# Mutating a minibinder against a PAS domain S-box protein

The binder covers a patch of strands on a PAS domain S-box protein from Actinomycetes, along with a neighboring helix and loop. The starting design is a 65-residue minibinder whose first and third helices supply most of the contacts.

Target sequence: MTTSHATAIAELAEHLKPVLEESPDGVYLWLDEQNKVCNQRLAKMFGYDVDEWEAIDDFASTLIADESRAQYVWNYQNHVGRLQYPVTFRFRGKRKDGSTFAAETDMIPLTYRGHVVAYHFVRRVGE

Starting binder: HKDSVMAEAIKEFRKLAAENDSSEEDIKERFFKYFAERGIPPSIIEHLWELAVALPEIEEDEEEQ

Predicted starting complex, target first:
């Protein structure tokens, strides 16, 4: 409880650097809107630079297509907030240019220094 | 109270690594079997393994309180 959100996510990203760099899929860590990290493959999948992606203020409305948004948020709240149990689910992502694409994510809740963080392993499907 | 799946993964990795002089490959095999028997899909188990291996250096609960 003494570690700030920013410090926690930075330390996690450093520990997980091999995972972020070596994964064949898009990977991101999400603690809150101001404290999230992704690899280059994830940002490119959504049509962003890494710095742009990490700076997005409204994650769900910006990156998740309208038809997937409610279920995406529910999966996060249910599995990360309540159950702390991994889940795999499909969703439509929304790119910077407004186009959408089909994807699948493995969402793994993890606790680091008193903060609950969602780890996502994301792959495109049907493309 | 109840540990998250990720907390369980960290503990299981630590337990397996401490119990014998088995190779990393043997430990990973046992780790995968443990979670597969509990219904966790293989892709998720691979990620649990990656995270558990990366995090053993930071055992907040056990080192300094």

Every structure here, and every gain, loss or tie, is estimated by computation rather than measured. Mutations are always in the binder, and each variant is built on and compared with the best design so far.

## L48->A

Q: L48, in helix 3, rests against target I108. What happens with alanine?

A: The variant ranks far worse, and no reliable binding pose emerges. Alanine probably removes too much nonpolar bulk.

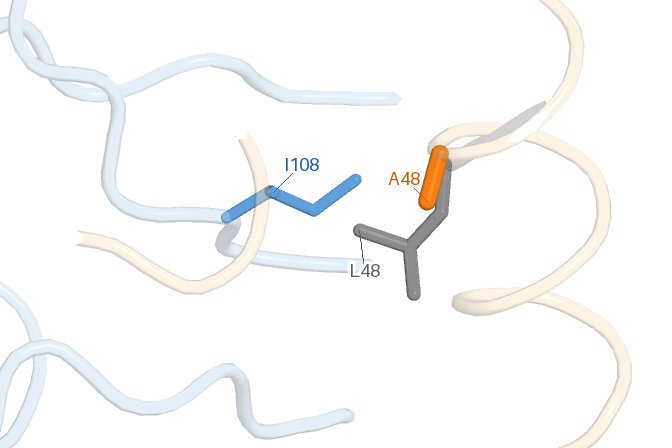
L48->A beside target I108, with the old side chain gray, the new one orange and target residues blue. Only one of the repeated predictions is pictured each time, with dashes for its possible hydrogen bonds; the discussion ignores those that don't recur across predictions.

## L55->A

Q: Loop residue L55 only grazes target L12 and H15. How does alanine fare?

A: It scores far below the start, with its placement uncertain. Such light contacts hardly explain so large a loss.

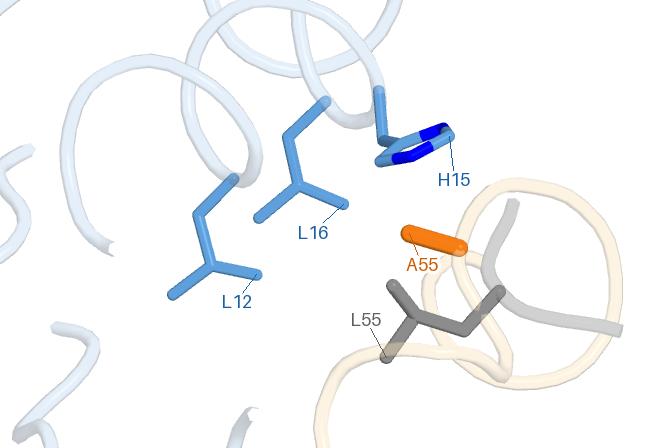
L55->A, overlaid on the earlier design's pose, with target L12, H15 and L16.

## L51->W

Q: L51, in helix 3, nestles against target L16, I108 and Y119. What does tryptophan do?

A: It ranks worse, and the complex cannot be modelled confidently. The large ring may crowd this nonpolar site.

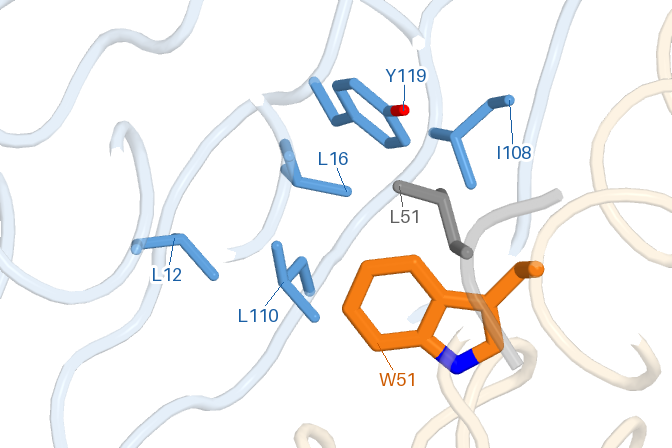
L51->W with target L12, L16, I108, L110 and Y119.

## S43->T

Q: S43, in helix 3, brushes target D106. What comes of threonine?

A: The ranking is about the same, so serine stays. Threonine, also small and polar, makes the same faint contact.

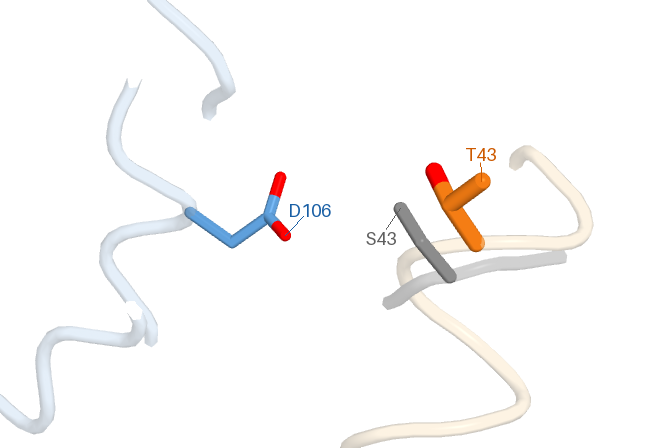
S43->T with target D106.

## I40->A and L51->F

Q: Loop residue I40 lightly touches target Y85, while L51 meets target L16, I108 and Y119. How do alanine and phenylalanine fare together?

A: The pair scores below the start and yields no dependable pose. Another ring at 51 may fit poorly, but either mutation could be responsible.

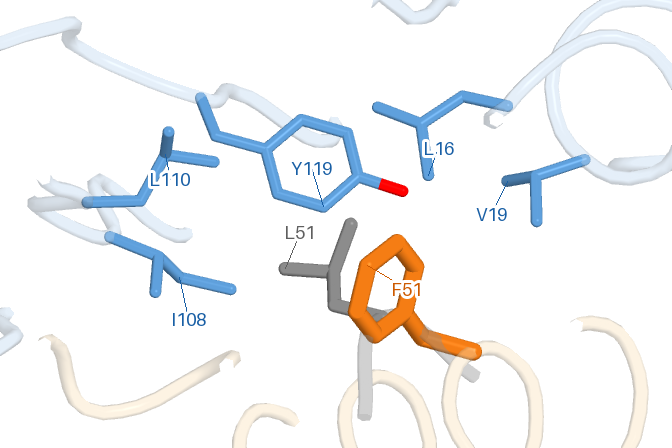
L51->F with target L16, V19, I108, L110 and Y119.

## L48->M

Q: What if methionine replaces L48 against target I108?

A: This is predicted to strengthen binding and becomes the best design so far. M48 only skims target I108, so its contacts do not explain the gain. Its flexible chain may preserve the bulk alanine lacked while letting the helix settle.

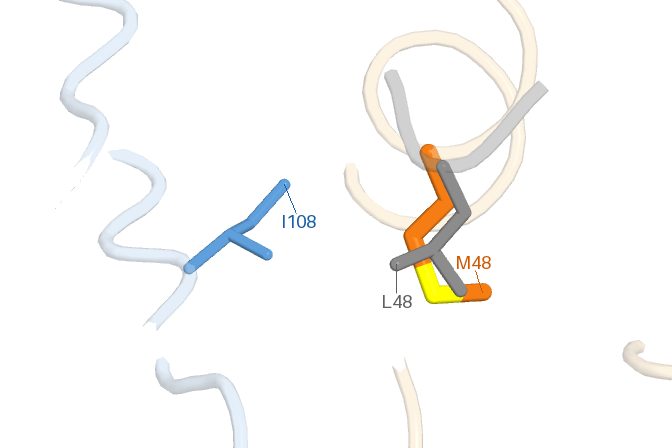
L48->M with target I108.

## L51->T

Q: L51 now lies against target L16, I108, Y119 and F121. What does threonine bring?

A: The variant ranks worse. T51 touches and hydrogen-bonds to target Y119, which apparently does not repay the lost nonpolar contacts.

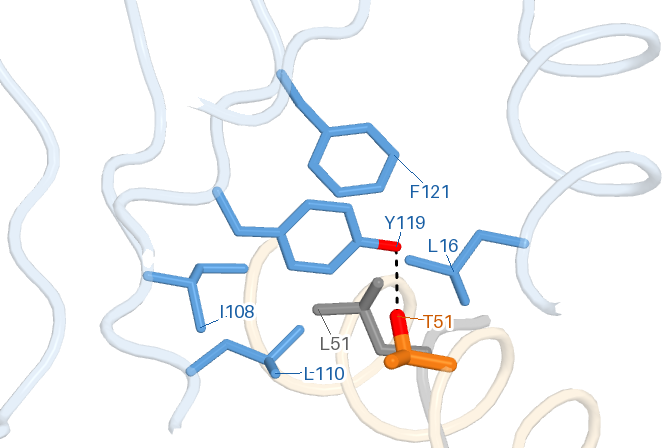
L51->T with target L16, I108, L110, Y119 and F121.

## M48->Y

Q: M48 sits at the edge of target I108. How does tyrosine compare?

A: It scores far below methionine, with no trustworthy pose. A rigid ring may be harder to accommodate here.

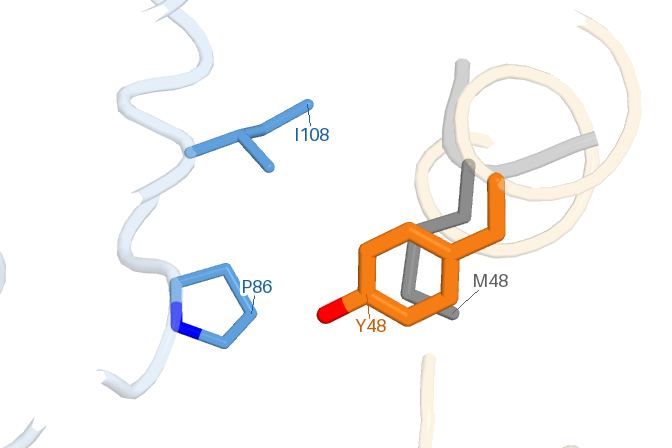
M48->Y with target P86 and I108.

## P56->L

Q: Loop residue P56 leans on target H15. What follows from leucine?

A: Binding is predicted to weaken. L56 finds no lasting contact, although binder I44 gains target I108 and binder I58 reaches target H15. Proline's stiffness may have helped shape the loop.

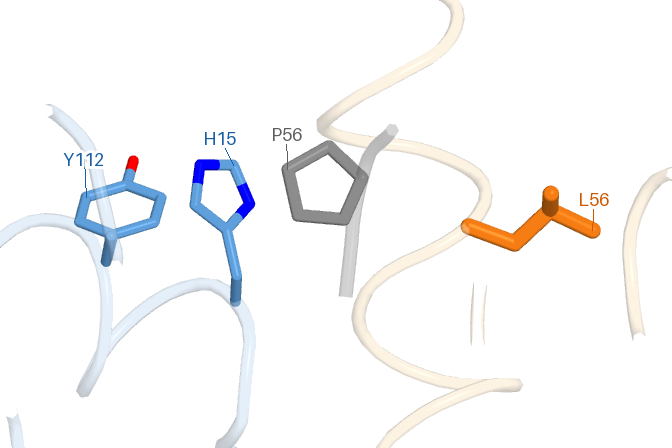
P56->L with target H15 and Y112.

## S43->R and L51->T

Q: S43 now hydrogen-bonds to target D106, and L51 contacts target L16, I108, Y119 and F121. What do arginine and threonine do together?

A: The pair ranks better and is carried forward. R43 forms salt bridges with target E104 and D106 and lies against target R123, despite their like charge. T51 touches target L16 and hydrogen-bonds to target Y119. Since L51->T alone ranked worse, arginine's pairing with the acids is the likely source of the gain.

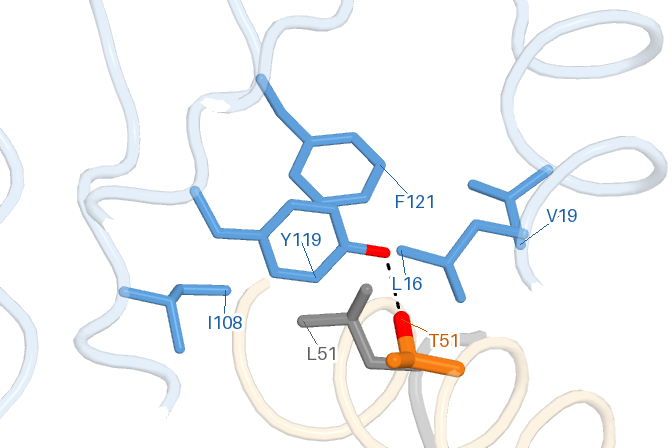
L51->T with target L16, V19, I108, Y119 and F121.

## M6->H

Q: M6, in helix 1, covers target I108 and L110. What happens with histidine?

A: The variant scores far below the best design so far. H6 keeps target L110 but loses I108, suggesting that a shorter, polar ring suits this greasy patch poorly.

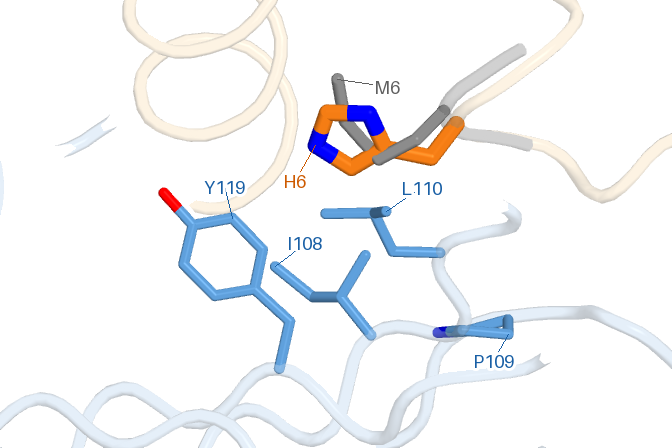
M6->H with target I108, P109, L110 and Y119.

## I40->L and M48->Y

Q: I40 rests on target Y85, and M48 now has no consistent target contact. How do leucine and tyrosine fare?

A: The ranking is essentially unchanged, and neither is kept. L40 spans target Y85 and P86, Y48 meets target I108, and binder M6 gains target Y119. Tyrosine's earlier penalty may be offset by L40 or by the mutations adopted since.

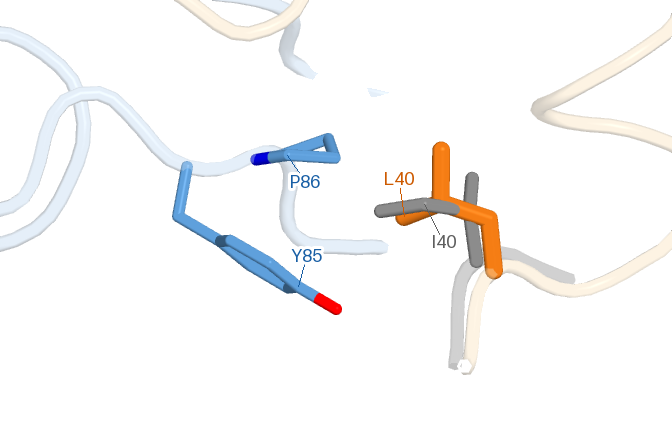
I40->L with target Y85 and P86.

## M6->H and H47->Y

Q: M6 touches target I108 and L110. H47, in helix 3, hydrogen-bonds to target D106 and lies against target I108 and F121. What do histidine at 6 and tyrosine at 47 yield?

A: Together they rank far worse. Y47 retains those contacts and adds hydrogen bonds to target D25 and R123, while H6 again loses target I108. M6->H was very costly alone, so tyrosine's own effect remains unclear.

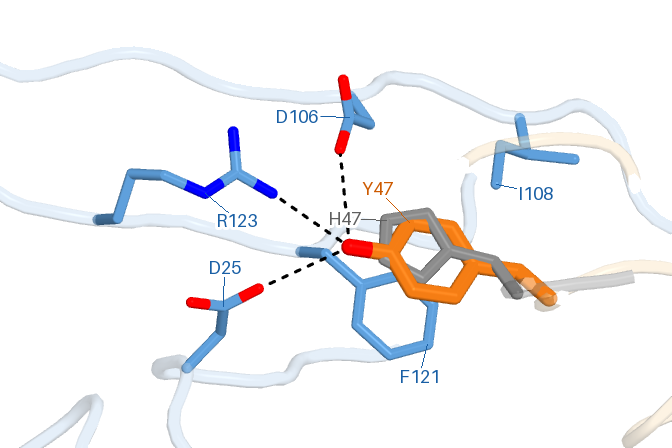
H47->Y with target D25, D106, I108, F121 and R123.

## I44->F and L55->V

Q: I44, in helix 3, contacts target P86, D106 and I108, and L55 now rests on target H15 and L16. What about phenylalanine and valine?

A: They are predicted to weaken binding greatly. F44 additionally reaches target V87 and T88, and V55 keeps leucine's partners, so lost contacts at these positions are no explanation. Crowding at 44 or reduced bulk at 55 could be responsible.

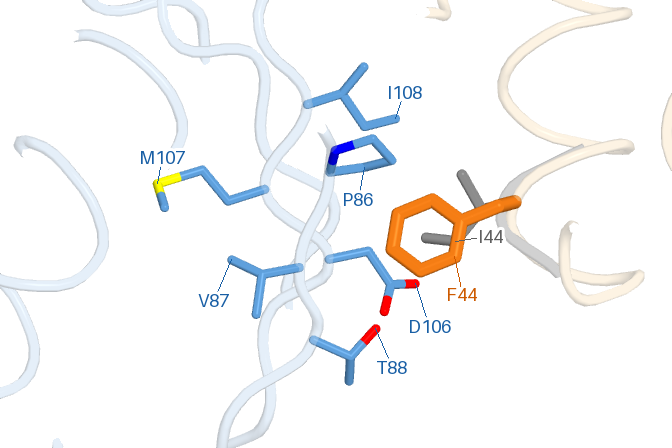
I44->F with target P86, V87, T88, D106, M107 and I108.

## E50->S

Q: E50, in helix 3, lies against target V19. How does serine fare?

A: It scores above the best design so far and takes its place. S50 hardly reaches target V19, and binder V5 picks up target Y85. Removing a charge from beside a nonpolar residue may be what helps.

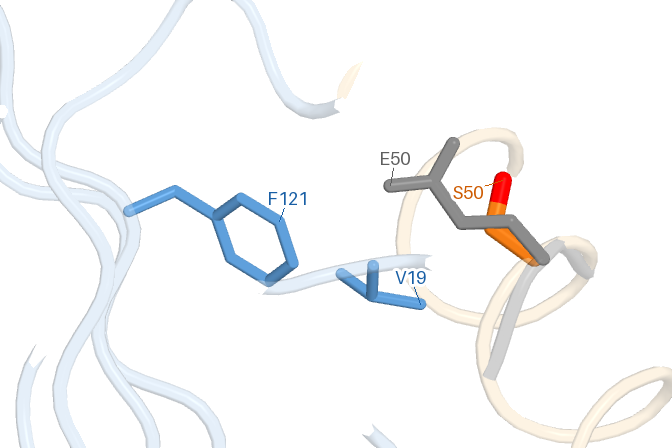
E50->S with target V19 and F121.

## R43->L

Q: R43 pairs with target E104 and D106, next to target R123. What does leucine do there?

A: It ranks far worse. L43 merely grazes target D106 and R123 and cannot form salt bridges, which supports charge pairing as arginine's contribution.

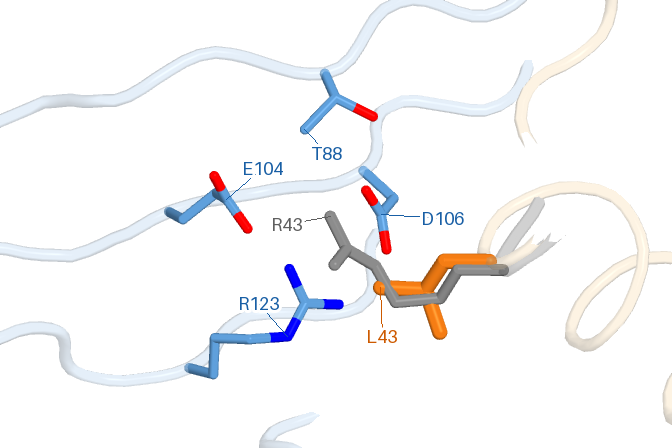
R43->L with target T88, E104, D106 and R123.

## M48->Y

Q: With S50 in place, M48 still lacks a stable target contact. What does tyrosine alone do?

A: The variant scores below the best design so far. Y48 brushes target P86 and I108, and binder V5 loses its backbone hydrogen bond to target Q84. The ring may nudge helix 1 out of position.

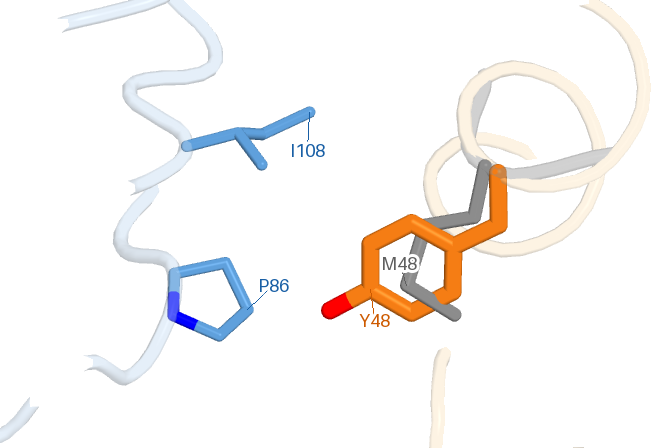
M48->Y with target P86 and I108.

## What the predictions favor

The best design overall carries S43->R, L48->M, E50->S and L51->T. It ranks far better than the start, and its interface is predicted with confidence.

Final binder: HKDSVMAEAIKEFRKLAAENDSSEEDIKERFFKYFAERGIPPRIIEHMWSTAVALPEIEEDEEEQ

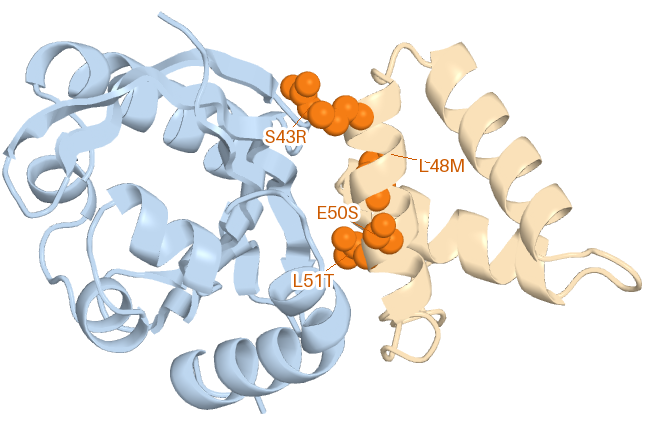
The final complex, with the target pale blue, the binder pale orange and side chains that differ from the start as orange spheres.

The predictions favor a long, positive side chain at binder position 43 to pair with target E104 and D106, and methionine at 6 to cover target I108 and L110. The modelled interface also rests on binder V5 and I40 along the target's Q84 to P86 loop, I44 on target P86 and D106, H47 hydrogen-bonded to target D106, and L55 against target L12, H15 and L16.

Position 48 does best with flexible methionine, and position 50 prefers serine to glutamate beside target V19. Threonine at 51 hydrogen-bonds to target Y119, but it advanced only alongside R43 and is not shown to beat leucine.

The predictions argue against alanine at 48 or 55, histidine at 6, and leucine at 43 or 56. Aromatic rings at 44, 48 and 51 never came with a gain, even where they added contacts.